# Editing a minibinder against a Nocardioides NIPSNAP family protein

This site posed a mixed chemical problem: a binder had to pair with exposed backbone, cover aromatic and aliphatic side chains, and accommodate charges of both signs. The target was a NIPSNAP family containing protein from Nocardioides, possibly just one domain of it, and the binder had 70 residues. Nothing was measured in a lab; structures and outcomes alike were computed.

Target sequence: MQLRLRTYTLREGREAEFVERWNETLVPLRREVGFEVLGSWFSAATREFVWIVGWPGEGDYDAAEQAYYDSPLRAQVPWDAAEYVEAVDIRAVDDVFTAR

Starting binder: HESLPEAVRRWAEDASTADLLRLRYAVRVARERGELPFSEEDADRIFEVLDEAYARKAAQAPGGGSSRFA

The starting model placed the binder's second helix along the target's Val85 to Ile90 stretch. Its third helix lay by target Arg11, and its C-terminal tail ran between target strands and helices. Each design was compared with the baseline, the best design up to that point.

## Design 1: R28Q/S67T

Predicted affinity fell sharply with R28Q/S67T, and no reliable pose emerged. In helix 2, binder Arg28 had hydrogen-bonded to target Thr9 and formed a salt bridge with Glu48. In the tail, Ser67 had hydrogen-bonded to target Arg74, Asp80 and Ala82. Lost charge or crowding by threonine's methyl could have been responsible.

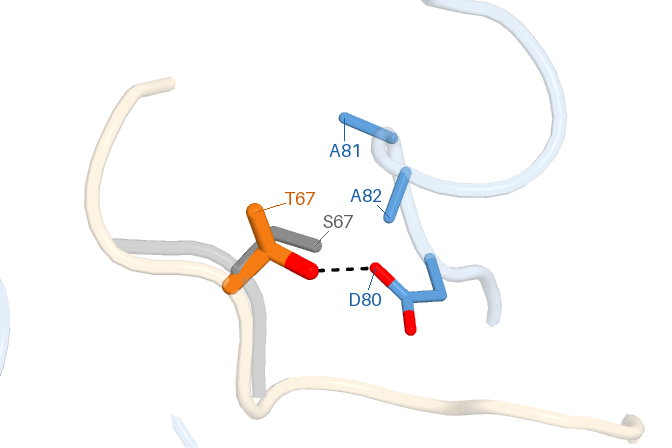
S67T near target Asp80, Ala81 and Ala82, with the old side chain gray, the new one orange and target residues blue. These views use one predicted model apiece and draw its polar contacts as dashes; some don't hold up in repeat predictions, and the text doesn't count them.

## Design 2: F69M

F69M caused a large fall in predicted affinity and left the binder's placement uncertain. The tail's Phe69 had packed against target Tyr8, Ala81, Ala82, Val85 and Val88, while its backbone bonded to Arg6, Tyr8 and Tyr69. Flexible methionine may have anchored that backbone less well than a rigid ring.

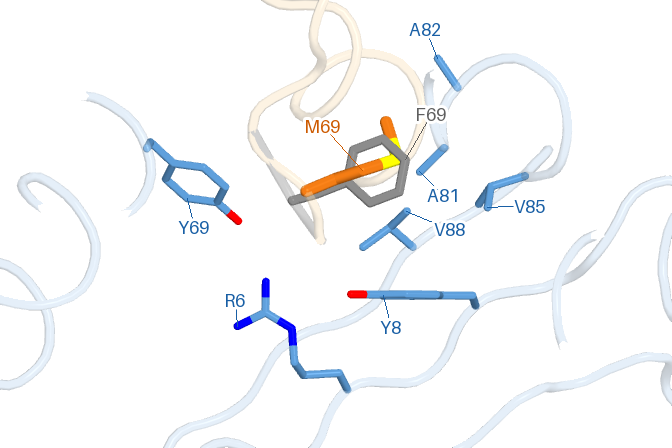
F69M among target Arg6, Tyr8, Tyr69, Ala81, Ala82, Val85 and Val88.

## Design 3: R45E

With R45E, predicted affinity fell. Neither side chain at this helix 3 position touched the target consistently, so the contacts offered no explanation.

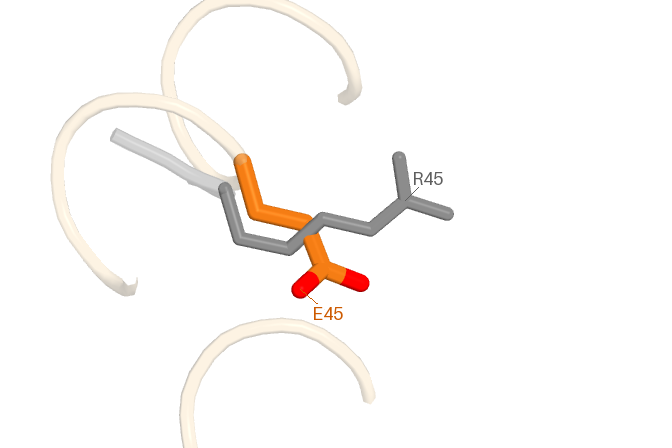
R45E, with no target residue near enough to draw.

## Design 4: R68T

R68T lowered predicted affinity. Arg68, in the binder's tail, had formed a salt bridge with target Asp70 and packed against target Tyr69. Threonine kept the packing but lost the bridge and one of two hydrogen bonds to that tyrosine, which probably accounted for the fall.

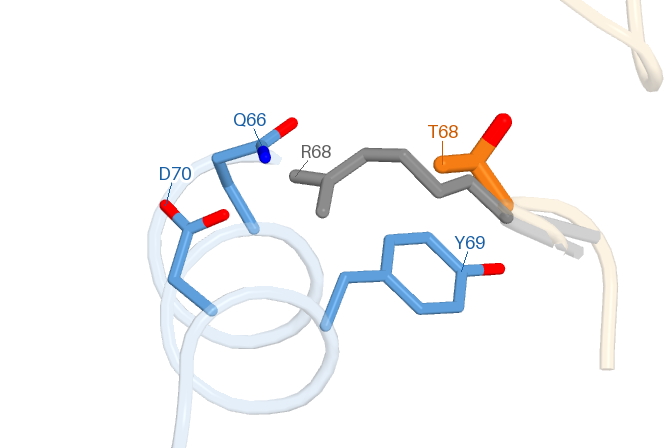
R68T beside target Gln66, Tyr69 and Asp70.

## Design 5: A70R

Predicted affinity dropped steeply for A70R, which could not be placed with confidence. The binder's terminal Ala70 had rested on target Tyr8, its backbone bonding to Arg30 and Tyr68. Arginine was probably too long for this space, and its charge unwelcome near target Arg30 and Arg74.

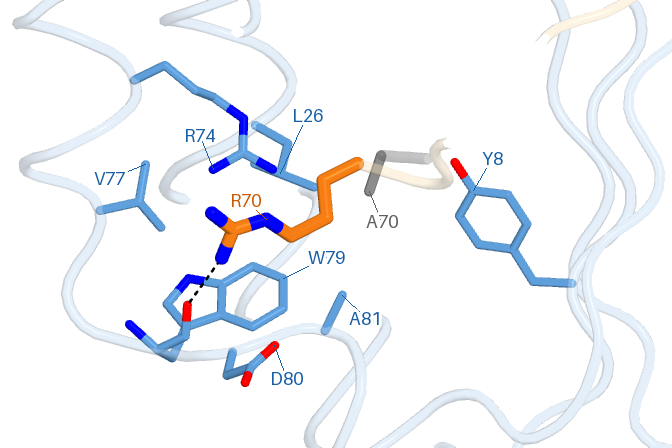
A70R among target Tyr8, Leu26, Arg74, Val77, Trp79, Asp80 and Ala81.

## Design 6: R22Q

A fall in predicted affinity followed R22Q. From helix 2, binder Arg22 had packed on target Val88 and hydrogen-bonded to the backbone of Ile90. Glutamine retained only the packing. Its shorter reach or missing charge may have mattered as much as that bond.

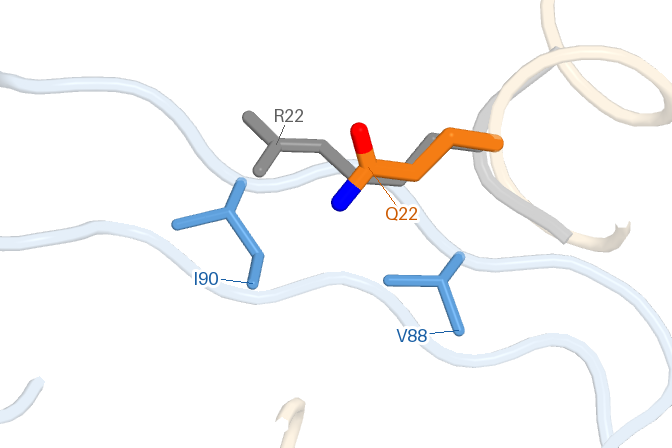
R22Q next to target Val88 and Ile90.

## Design 7: Y54E

Y54E raised predicted affinity. On helix 3, binder Tyr54 had lain against target Arg11 and Ala82 and hydrogen-bonded to the latter's backbone. Glutamate traded all this for a salt bridge with Arg11, suggesting that the arginine was better served by an opposite charge than by a ring. This design became the baseline.

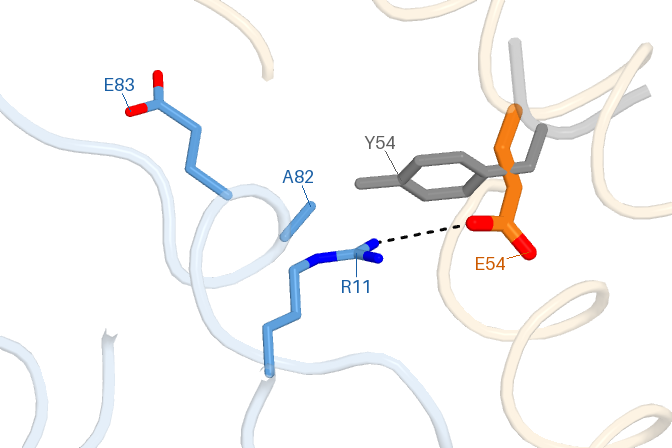
Y54E near target Arg11, Ala82 and Glu83.

## Design 8: Y25L/R68G

Y25L/R68G sent predicted affinity far down, with no dependable pose. Binder Tyr25, on helix 2, had covered target Ala87, Val88 and Asp89, and leucine offered less surface. Glycine removed the side chain with which binder Arg68 had met target Tyr69 and Asp70, and probably loosened the tail. Their effects could not be separated.

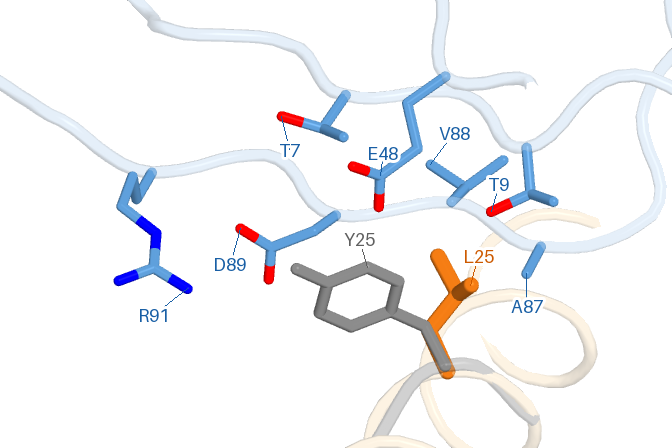
Y25L laid onto the earlier pose, near target Thr9, Ala87, Val88 and Asp89.

## Design 9: Y25R

Y25R alone produced a large fall in predicted affinity, again without a trustworthy pose. Target Asp89 might have seemed a partner for arginine, but Arg91 also lay nearby. Binder Tyr25's flat ring apparently suited the strand surface better than a flexible, charged chain.

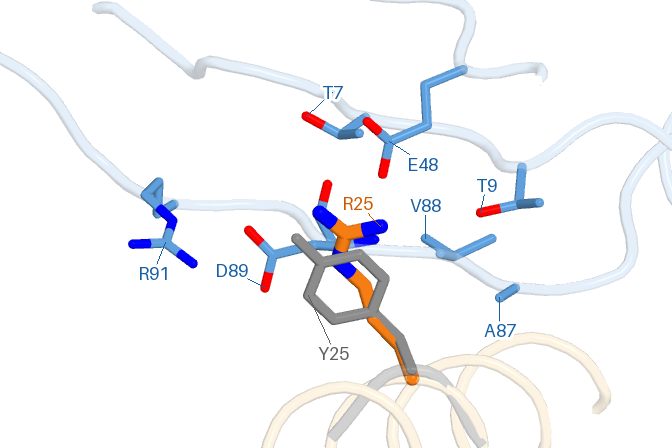
Y25R laid onto the earlier pose, near target Ala87, Val88, Asp89 and Arg91.

## Design 10: L21D/R68K

Predicted affinity fell heavily with L21D/R68K, and the pose was unresolved. In helix 2, binder Leu21 had packed along target Val85 through Val88 and made a backbone-to-backbone hydrogen bond with Val88. Aspartate put a negative charge against valines and beside Glu86. That seemed more disruptive than lysine, which preserved the tail's charge, but neither edit was tested alone.

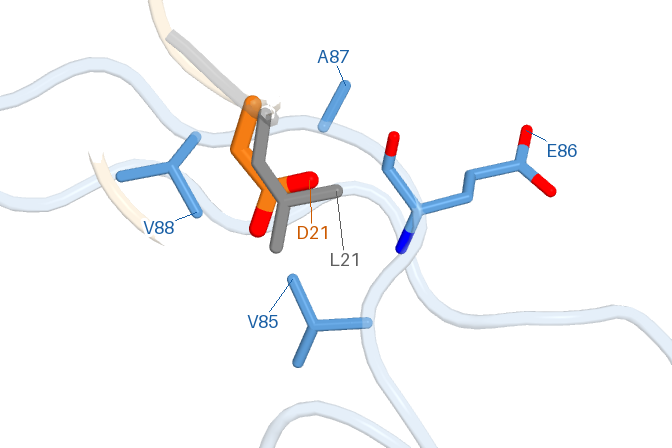
L21D laid onto the earlier pose, along target Val85, Glu86, Ala87 and Val88.

## Design 11: R68E/F69L

R68E/F69L left predicted affinity about level, so it was not kept. Binder Glu68 still packed on target Tyr69 and gained a hydrogen bond to Gln66, but faced Asp70 with a like charge. Binder Leu69 kept backbone bonds to target Arg6 and Tyr8, while its packing shrank to Ala81 and Ala82.

The backbone bond to target Tyr69 passed from binder position 69 to Ala70, and binder Ser67 lost its bond to Arg74. The new bonds may have offset the losses. Neither the salt bridge nor the aromatic ring was indispensable in this combination.

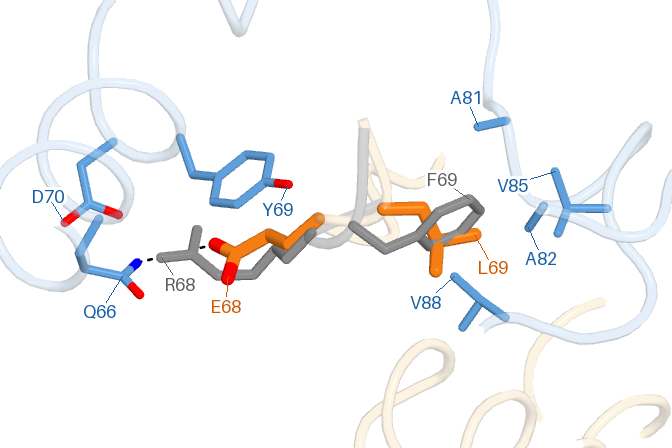
R68E/F69L beside target Gln66, Tyr69, Asp70, Ala81, Ala82, Val85 and Val88.

## Design 12: F69M

Repeated on the Glu54 baseline, F69M again cut predicted affinity severely and gave no convincing pose. Since leucine had been tolerated alongside R68E, hydrophobicity alone did not explain the preferences of binder position 69. A branched or ring-shaped side chain may have fitted better against target Ala81 and Ala82.

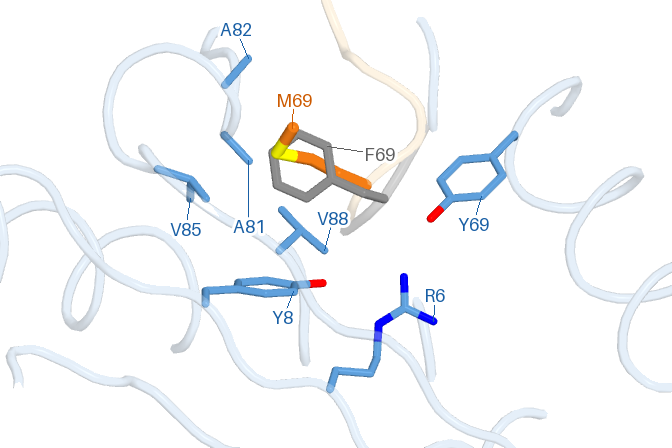
F69M near target Tyr8, Ala81, Ala82, Val85 and Val88.

## Design 13: A7F/E54Y

A7F/E54Y brought a steep fall in predicted affinity. Binder position 7, in helix 1, made no lasting target contact before or after. Tyr54 regained its hydrogen bond to target Ala82 but gave up the salt bridge with Arg11. Binder Arg24 also lost a bond it had been making to the Glu86 backbone. Undoing Y54E probably contributed, though Phe7 may have disturbed the binder's fold.

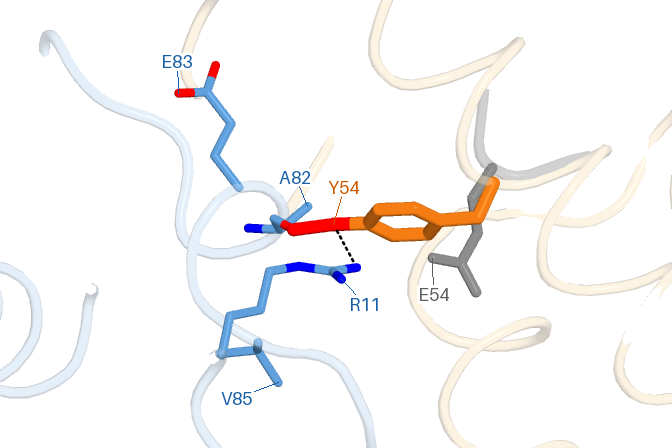
E54Y near target Arg11, Ala82, Glu83 and Val85.

## Design 14: R22K/A70T

Predicted affinity rose with R22K/A70T. Binder Lys22 kept the packing on target Val88 and lost the bond to Ile90, as glutamine had, but stayed positive. Binder Thr70 preserved alanine's contacts, added packing on target Leu26 and Ala81, and hydrogen-bonded to Arg74. Binder Ser67 also came to rest against Ala81.

Threonine's methyl and hydroxyl plausibly suited this partly polar pocket, although neither edit was isolated. Both were carried into the new baseline.

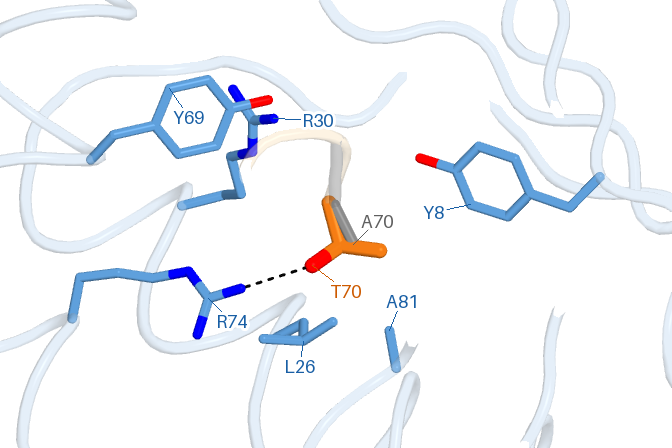
A70T among target Tyr8, Leu26, Arg30, Tyr69, Arg74 and Ala81.

## Design 15: R24N

R24N reduced predicted affinity. Binder Arg24, on helix 2, had hydrogen-bonded to the backbone of target Glu86. Asparagine packed on Ala87 instead, and binder Arg28 gained packing on Glu86. Those contacts apparently did not replace a long, positive donor beside an acidic residue.

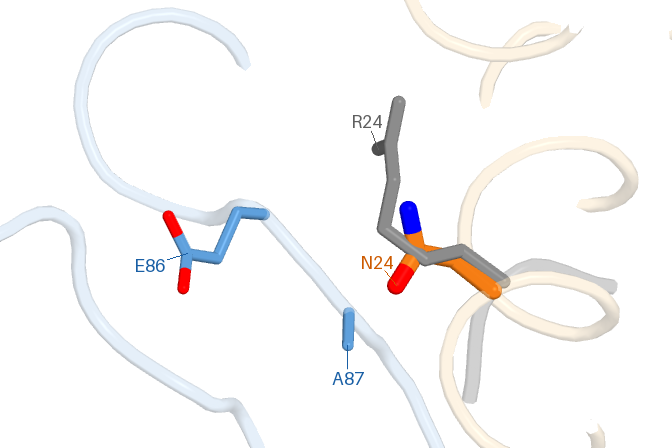
R24N beside target Glu86 and Ala87.

## Design 16: E54W/S67F

With E54W/S67F, predicted affinity fell a long way and no credible pose remained. Tryptophan removed the binder's charge partner for target Arg11. Phenylalanine replaced Ser67's hydroxyl with a bulky ring in a snug spot by target Asp80, Ala81 and Ala82. Either change could have done the damage.

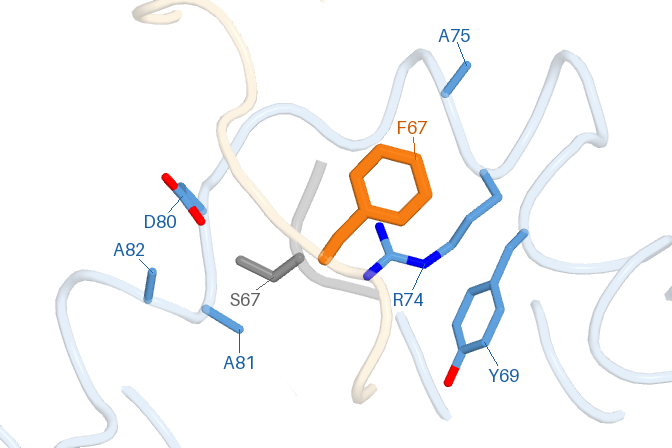
S67F among target Tyr69, Arg74, Ala75, Asp80, Ala81 and Ala82.

## Design 17: E54G

E54G lowered predicted affinity greatly. The salt bridge to target Arg11 vanished and the binder shifted, with Gly54 only grazing target Gln76. Binder Leu21 left target Val85, Glu86 and Ala87 for Leu29, while binder Ala18 and Lys22 met target Glu24 and Pro28. A side chain at position 54 probably helped set the pose, and glycine may also have weakened helix 3.

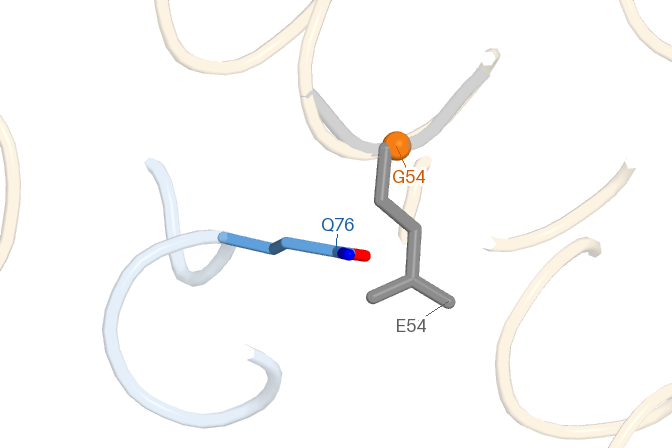
E54G near target Gln76, with the old binder laid onto the new pose.

## Design 18: L21Y/R24E

A large fall in predicted affinity came with L21Y/R24E, whose position on the target was uncertain. Tyrosine may have been too big for binder Leu21's place along the strand. Glutamate could not donate binder Arg24's hydrogen bond and probably repelled target Glu86. Neither edit could be blamed alone.

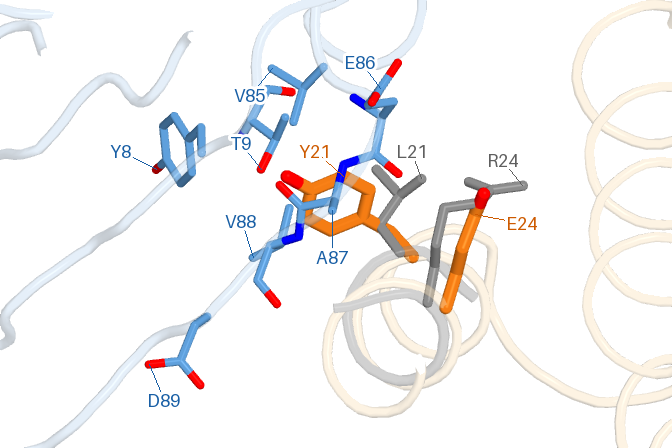
L21Y/R24E laid onto the earlier pose, near target Tyr8, Thr9 and Val85 through Asp89.

## Design 19: L21R/S67N

Predicted affinity tumbled with L21R/S67N, and no firm pose was found. Arginine brought charge to the target valines that binder Leu21 had covered, while asparagine may have crowded binder Ser67's hydrogen bonds to target Asp80 and Ala82. As with every edit at these two positions, the pairing obscured the cause.

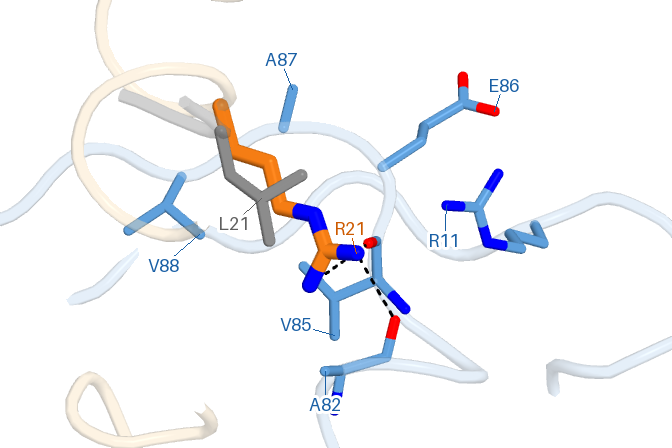
L21R near target Arg11, Ala82 and Val85 through Val88.

## What this target wants from a binder

The best was design 14, carrying R22K/Y54E/A70T relative to the start. Its predicted affinity was far higher, and its interface was modelled with confidence.

Final binder: HESLPEAVRRWAEDASTADLLKLRYAVRVARERGELPFSEEDADRIFEVLDEAEARKAAQAPGGGSSRFT

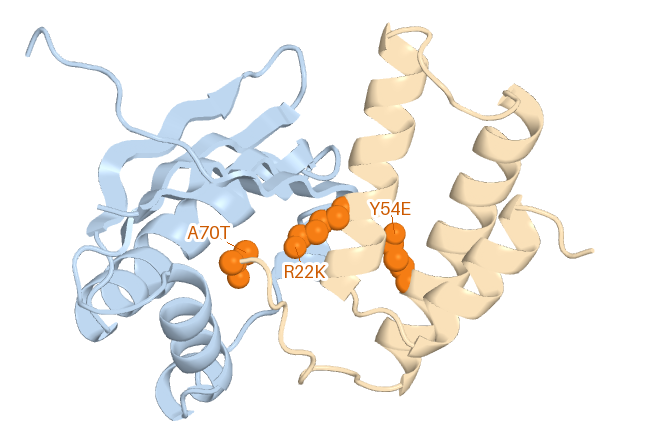
The final complex, with the target pale blue, the binder pale orange and side chains that differ from the start as orange spheres.

On helix 2, the predictions favored binder Leu21 and Tyr25 covering the target's Val85 to Asp89 stretch, flanked by long, positive side chains at 22, 24 and 28. In the final model, Arg28 formed its salt bridge with target Glu86 rather than Glu48. On helix 3, they favored glutamate at 54, opposite target Arg11.

In the binder's tail, they favored a small hydroxyl at 67, arginine at 68 facing target Asp70, phenylalanine at 69 in the hydrophobic pocket, and compact threonine at 70. Glu68 with Leu69 was a comparable alternative. Support for Leu21, Lys22, Arg28, Ser67 and Thr70 came only from paired edits and modelled contacts.

The predictions argued against short, neutral replacements at binder positions 22, 24 and 68, arginine at 25 or 70, glycine at 54 and methionine at 69. They also disfavored glutamate at 45, even though it lay away from the interface.